Side-chain swaps in a minibinder against a Bacteroidota sorting domain protein

The target was a secretion system C-terminal sorting domain-containing protein from unclassified Bacteroidota.

Target sequence: MFPETSSQPCLYQNYPNPFYYSTKISYSFNEPGFVTLNIYDLQGRKIKSLVNEFQKAGTFSVIVGGSELTTGIYFYKMEVGNEYMDVKKLILLR

Starting minibinder sequence: MKRDEFKSKEEVIRELEILAEKIEKYNPRIGKFAREQIRKARNGSFPTLLFLWDALEDILEELER

In silico complex, binder last:
């Protein structure tokens, strides 16, 4: 029987999405690491830096207000260490 | 159409335009927004167009609720 080392970083889809006023982006990881979480437009330009720091293991969230962006379709990307990356869509219909 | 069935950017763009028409029937402002997103993404990469397709599907689903 192999030991279960099943926990790995997870970037969750924001809720609500689409959003009109505000949304919450959540993520988790099971080992301490340096986390970046950024919002990009569809051309790949960084619009906003949400997280850029070392964090202990756990579950975290960040609130994004609709007034911080123009109406549009974006993506947000999380990186943890040099090993984990994931991307999710972010849809503001304000 | 399913995400893994697309064979080209042209197929994705065609489906995006169909989605935008459906969206516009529910809400003209959001339909106009969708068409503008297609215009901006038209010369983008295949993954970017698929990402937009997923987003317009989500928008249509929201409007249908």
């Amino acid at each position: 029987m192999f030991p279960e080392t099943s926990s790995q970083p997870c970037l969750y889809q924001n809720y609500p999405n689409p959003f009109y006023y505000s949304t919450k982006i959540s993520y988790s990881f099971n080992e301490p690491g340096f986390v970046t979480l950024n919002i990009y437009d569809l051309q790949g330009r960084k619009i906003k830096s949400l997280v850029n720091e070392f964090q202990k293991a756990g579950t975290f969230s960040v609130i994004v207000g609709g007034s911080e962006l123009t109406t549009g379709i974006y993506f947000y990307k999380m990186e943890v260490g040099n090993e984990y990356m994931d991307v999710k869509k972010l849809i503001l219909l304000r | 159409m399913k995400r893994d069935e697309f064979k080209s950017k042209e197929e994705v763009i065609r489906e995006l335009e169909i989605l935008a028409e459906k969206i516009e029937k529910y809400n003209p402002r959001i339909g106009k927004f969708a068409r503008e997103q297609i215009r901006k993404a038209r010369n983008g990469s295949f993954p970017t167009l698929l990402f937009l397709w997923d987003a317009l599907e989500d928008i249509l689903e929201e409007l249908e609720r």

All structures and binding changes described here were computed, and none was checked by experiment.

The first candidate made the swaps W53→F and A55→F in the starting design, which served as the template until something bettered it. The predicted effect on affinity was strongly detrimental. Binder A55, on helix 3, had rested against target I73 and I91, while W53 had no lasting contact. The candidate could not be placed reliably on the target, perhaps because a phenyl ring did not fit where a methyl group had sat.

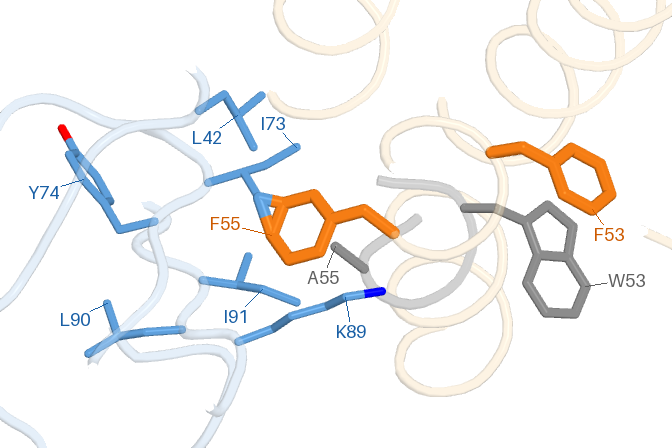
Binder swaps A55→F and W53→F near target I73, K89 and I91, with old side chains in gray, new ones in orange and target residues in blue. Throughout, dashed lines are the polar contacts of just the one model drawn; only those that persist from model to model count as bonds in the text.

The I30→V, D58→S candidate's predicted affinity decreased sharply. Binder I30, on helix 2, had touched target L93, and binder D58, on helix 3, had lain against target I91 and formed a salt bridge with K89. No dependable complex emerged. Losing the charge pair, shortening the hydrophobic side chain or both could have been responsible.

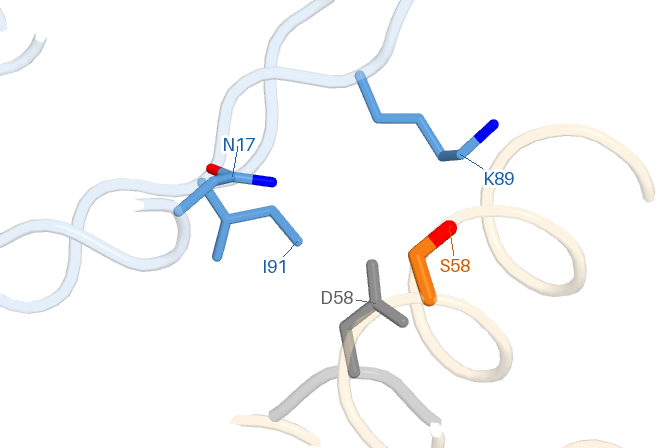
Binder swap D58→S with target N17, K89 and I91.

Together, I30→L, Q37→E, P47→S and W53→Y were predicted to make a much looser binder than the template. Binder I30 had met target L93 and binder Q37 had grazed target I73, while P47 and W53 had no consistent partners. The new binding position was uncertain, so contacts could not single out a cause.

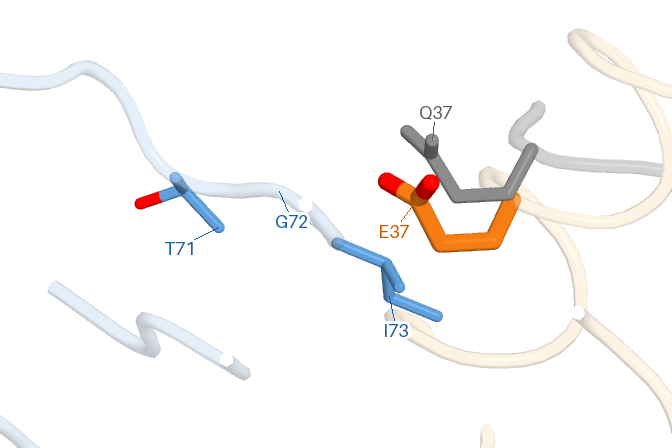
Binder swap Q37→E with target T71, G72 and I73.

The D54→Q, D58→E candidate was expected to show weaker binding than the template. On binder helix 3, D54 had leaned on target K89, which Q54 hardly reached. Binder E58 kept the salt bridge to target K89 and the contact with I91, but no longer packed along the lysine. Keeping the charge at 58 was apparently not enough, and the shorter aspartates may have fitted better.

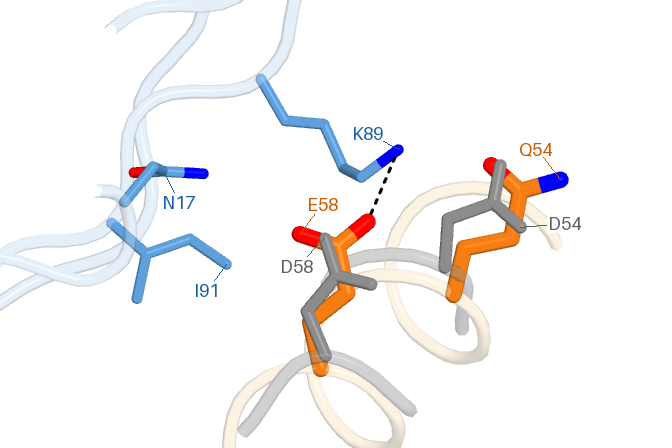
Binder swaps D58→E and D54→Q with target N17, K89 and I91.

With E24→G and E62→P, modelled binding weakened. Binder position 24, on helix 1, had no regular target contact before or after. On helix 3, P62 lost the contact E62 had made with target P18. Binder I59 also left target L93, although binder Q37 settled against target I73. Glycine and proline both tend to destabilize helices, so either swap could have contributed.

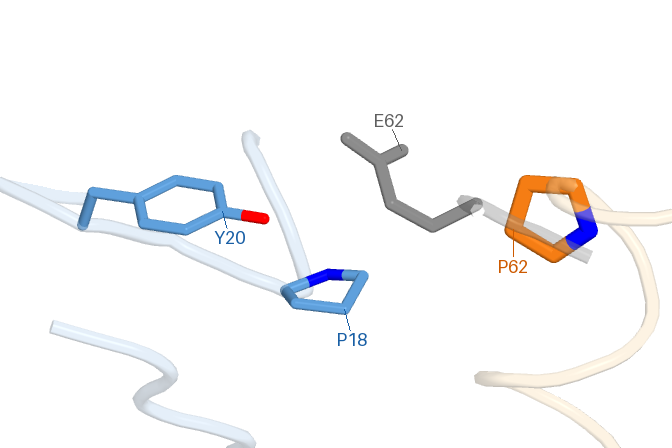
Binder swap E62→P with target P18 and Y20.

For A41→V with L56→F, the computed effect on affinity was beneficial. Binder L56, on helix 3, had only skimmed target I73, whereas F56 packed against it. On helix 2, V41 came into light contact with target L42 and Q43, where A41 had made no steady contact. The larger hydrophobic side chains probably filled spare room, though their separate shares were unknown. Both swaps entered the template.

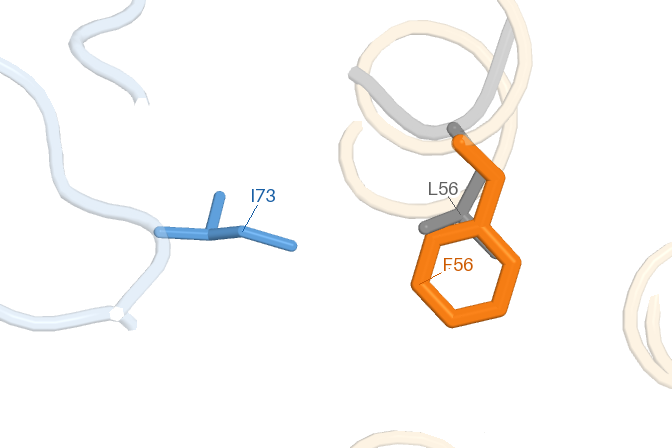
Binder swap L56→F with target I73.

The next candidate combined E11→M, F33→N, P47→Y and E62→F, and its predicted affinity increased. Binder E62 had reached only target P18, but F62 lay against P18, Y20 and L93, a largely nonpolar patch well suited to an aromatic ring. Binder L52 also gained contact with target I73. These gains may have outweighed a loss on helix 2, where binder F33 had covered target T71, G72 and I73 and N33 merely brushed T71. Binder positions 11 and 47 stayed without stable contacts. All four swaps were carried forward.

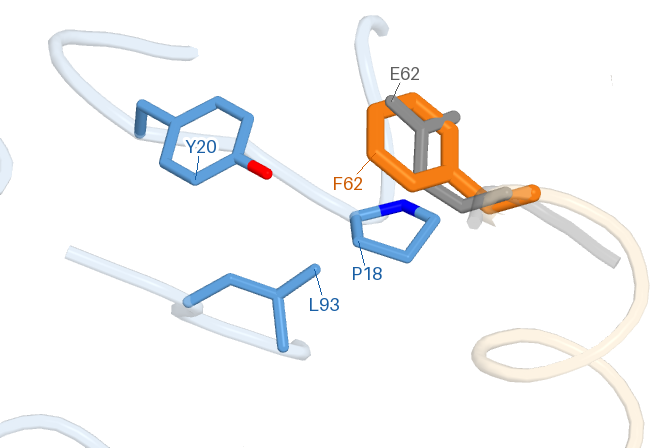
Binder swap E62→F with target P18, Y20 and L93.

Q37→I and K40→V made the binder, by prediction, far looser than the new template. Both helix 2 residues had made only glancing contacts, Q37 with target L42 and T71 through I73, and K40 with target Q43. The candidate gave no trustworthy pose, and such light contacts did not explain so large a drop.

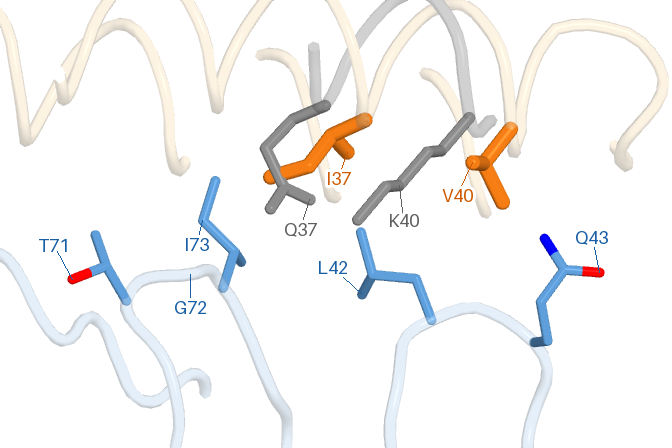
Binder swaps Q37→I and K40→V with target L42, Q43, T71, G72 and I73.

The candidate bearing Q37→K, F56→H, I59→F and F62→L was expected to bind much more weakly than the template. On helix 3, binder F56 had sat against target I73, binder I59 against target I91 and L93, and binder F62 against target P18, Y20 and L93. No bound arrangement could be assigned with confidence. Changing the polarity and shape of so much of the hydrophobic face plausibly spoiled its fit.

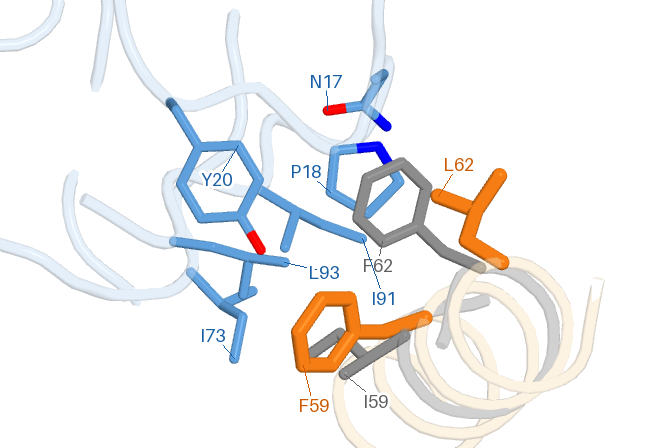
Binder swaps F62→L and I59→F, laid onto the template's pose, with target P18, Y20, I73, I91 and L93.

With R29→Y and L52→V, predicted binding weakened greatly. Binder R29, on helix 2, had hydrogen bonded to the backbone of target L93 and R94, while Y29 only grazed those residues and T71. Binder V52 scarcely reached target L42 and I73, on which leucine had rested. A new contact between binder F51 and target K88 apparently did not offset the lost hydrogen bonds and thinner packing.

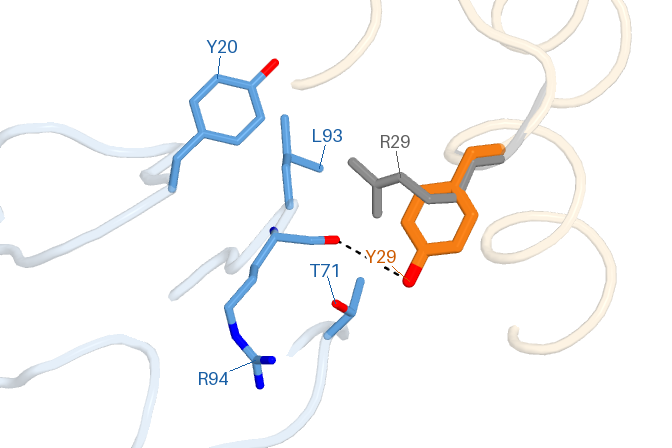
Binder swap R29→Y with target Y20, T71, L93 and R94.

The modelled effect of R29→M with K40→Y on affinity was severely detrimental. Binder K40 had only brushed target Q43, whereas Y40 packed against target D41 and Q43, hydrogen bonded to D41 and R45, and made a backbone hydrogen bond to Q43. However, binder M29, whose side chain cannot donate hydrogen bonds, lost arginine's hold on the target backbone, and binder F51 parted from target Y74. The new bonds seemed to be worth less than what was given up.

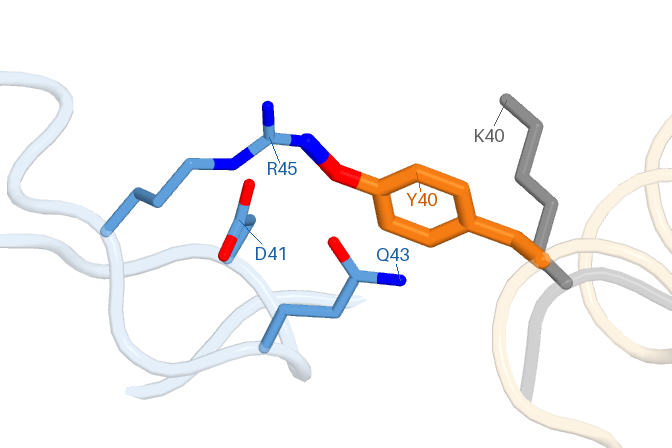
Binder swap K40→Y with target D41, Q43 and R45.

The F56→Y, F62→Y candidate's computed affinity fell steeply. Binder Y56 still met target I73, and binder Y62 still met target P18, Y20 and L93, so the contacts offered no explanation. One possibility was the cost of burying a hydroxyl group without a hydrogen bond partner.

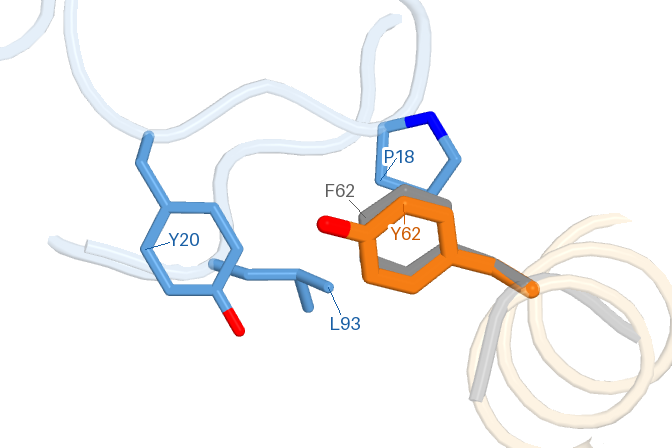
Binder swap F62→Y with target P18, Y20 and L93.

A55→S and F62→I were predicted to leave the binder much looser than the template. Binder S55 touched target K89 instead of I73 and I91, and binder I62 touched target N17 and I91 instead of P18, Y20 and L93. Binder V41 also lost target L42, and binder F51 lost target I73 and Y74. Such widespread changes suggested that the binder had shifted, whether from the polar serine or the missing ring.

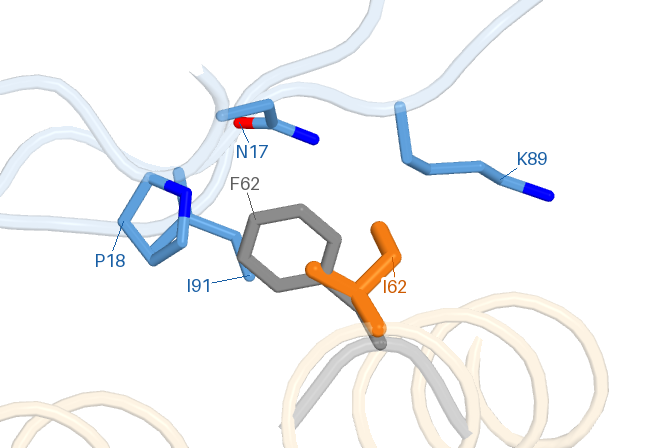
Binder swap F62→I, with the template laid onto the candidate's pose, near target N17, P18, K89 and I91.

The Q37→T, F51→E candidate was expected to show far weaker binding than the template. Binder F51, on helix 3, had spanned target L42, I73, Y74, F75 and K89. E51 packed only against target F75 and formed a salt bridge with K89, while binder D58 lost its own bridge to that lysine. Binder L52 left target I73, binder A55 gained target K89, and binder T37 kept just a faint touch on target L42. The candidate seemed to have surrendered hydrophobic surface merely to exchange one salt bridge for another.

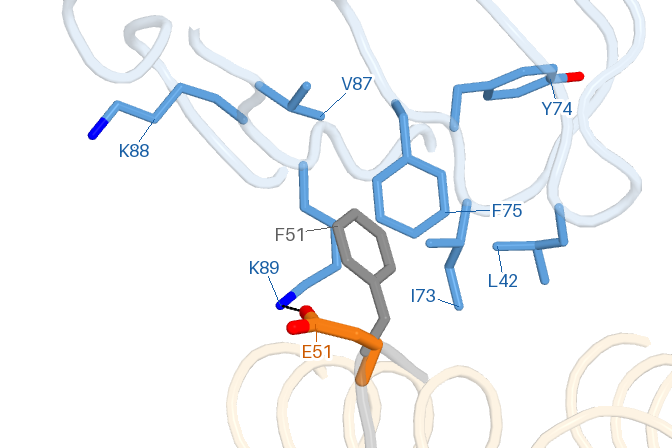
Binder swap F51→E with target L42, I73, Y74, F75 and K89.

With R29→V, F51→N, D54→L and A55→L, modelled binding weakened drastically, and no reliable complex was found. The swaps removed the binder's arginine from the target backbone and its ring from around target F75, took away an acid near target K89, and put bulk where alanine had met target I73 and I91. Any of these could have hurt.

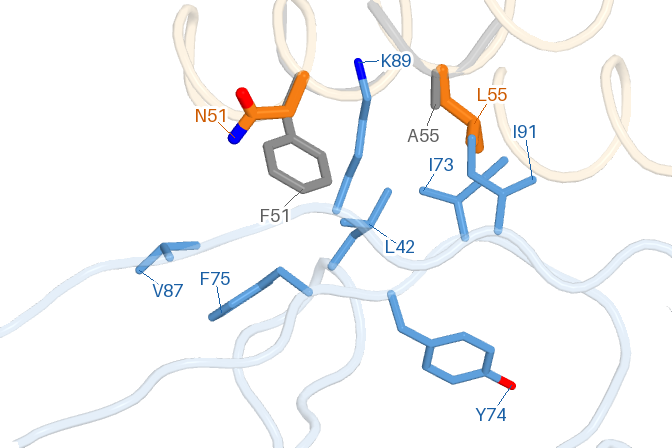
Binder swaps F51→N and A55→L, laid onto the template's pose, with target L42, I73, F75, K89 and I91.

For L52→F with F56→M, the predicted effect on affinity was beneficial. Both binder positions kept their partners, 52 on target L42 and I73, and 56 on target I73. Around them, binder Q37 gained a hydrogen bond to the backbone of target I73, binder T48 reached target L42, and binder F51 traded target I73 and Y74 for V87. Moving the ring one helical turn, with flexible methionine in its old place, may have let the helices seat more snugly. Both swaps joined the template.

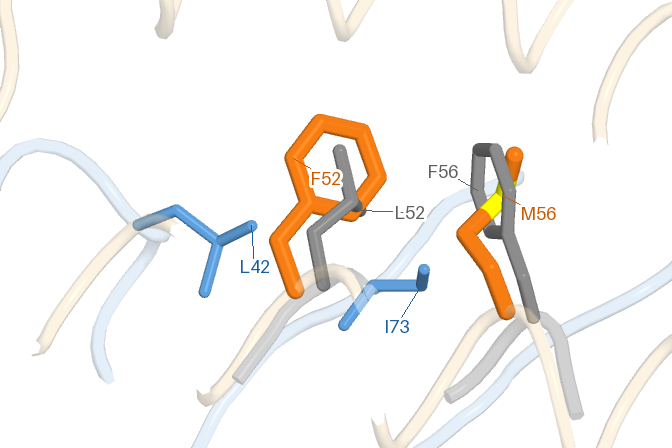
Binder swaps L52→F and F56→M with target L42 and I73.

The R29→N, D58→E candidate's predicted affinity decreased greatly. Binder N29 still hydrogen bonded to the backbone of target R94, but no longer to that of L93. Binder E58 kept the salt bridge with target K89 and added contact with I91, while binder D54 lost its bridge to the same lysine. Binder F51 left target V87, and binder Q37 gained target G72. Side-chain length may have mattered at either swapped position, and the template stayed unchanged.

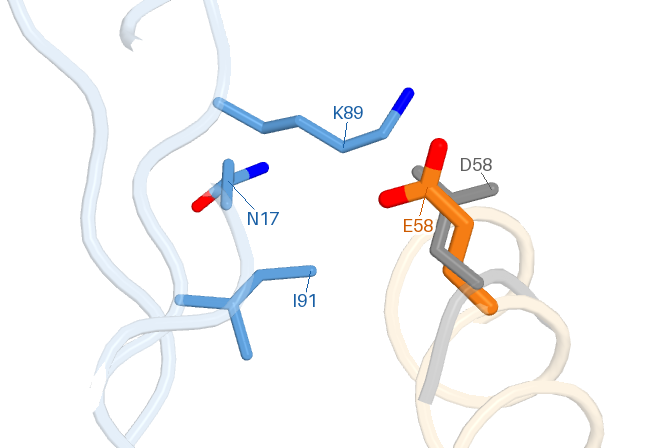
Binder swap D58→E with target N17, K89 and I91.

The best design overall carried E11→M, F33→N, A41→V, P47→Y, L52→F, L56→M and E62→F. It was predicted to bind far better than the start, through a confidently modelled interface.

Final sequence: MKRDEFKSKEMVIRELEILAEKIEKYNPRIGKNAREQIRKVRNGSFYTLLFFWDAMEDILEFLER

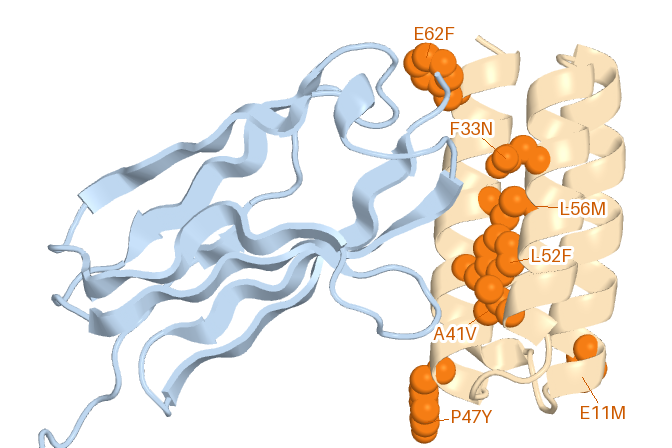
The final complex, with the target in pale blue, the binder in pale orange and side chains that differ from the start as orange spheres.

Because swaps always came in groups, the preferences at single positions remained inferences. The predictions favored a hydrophobic face on binder helix 3, laid across the target's strands and neighboring loops. That meant phenylalanine at 51 against target L42, F75 and V87 through K89, at 52 against target L42 and I73, and at 62 against target P18, Y20 and L93. Between these rings, they favored a small alanine at 55, isoleucine at 59 and a nonpolar residue at 56 (methionine when paired with F52), together covering target I73, I91 and L93.

Among the binder's polar residues, the predictions favored arginine at 29 for the backbone of target L93 and R94, glutamine at 37 for the backbone of target I73, and aspartates at 54 and 58 for target K89. They went against candidates that replaced binder R29, I30, Q37 or D58, enlarged A55, put polar groups at 51 or 56, or exchanged F62 for an aliphatic residue or even tyrosine.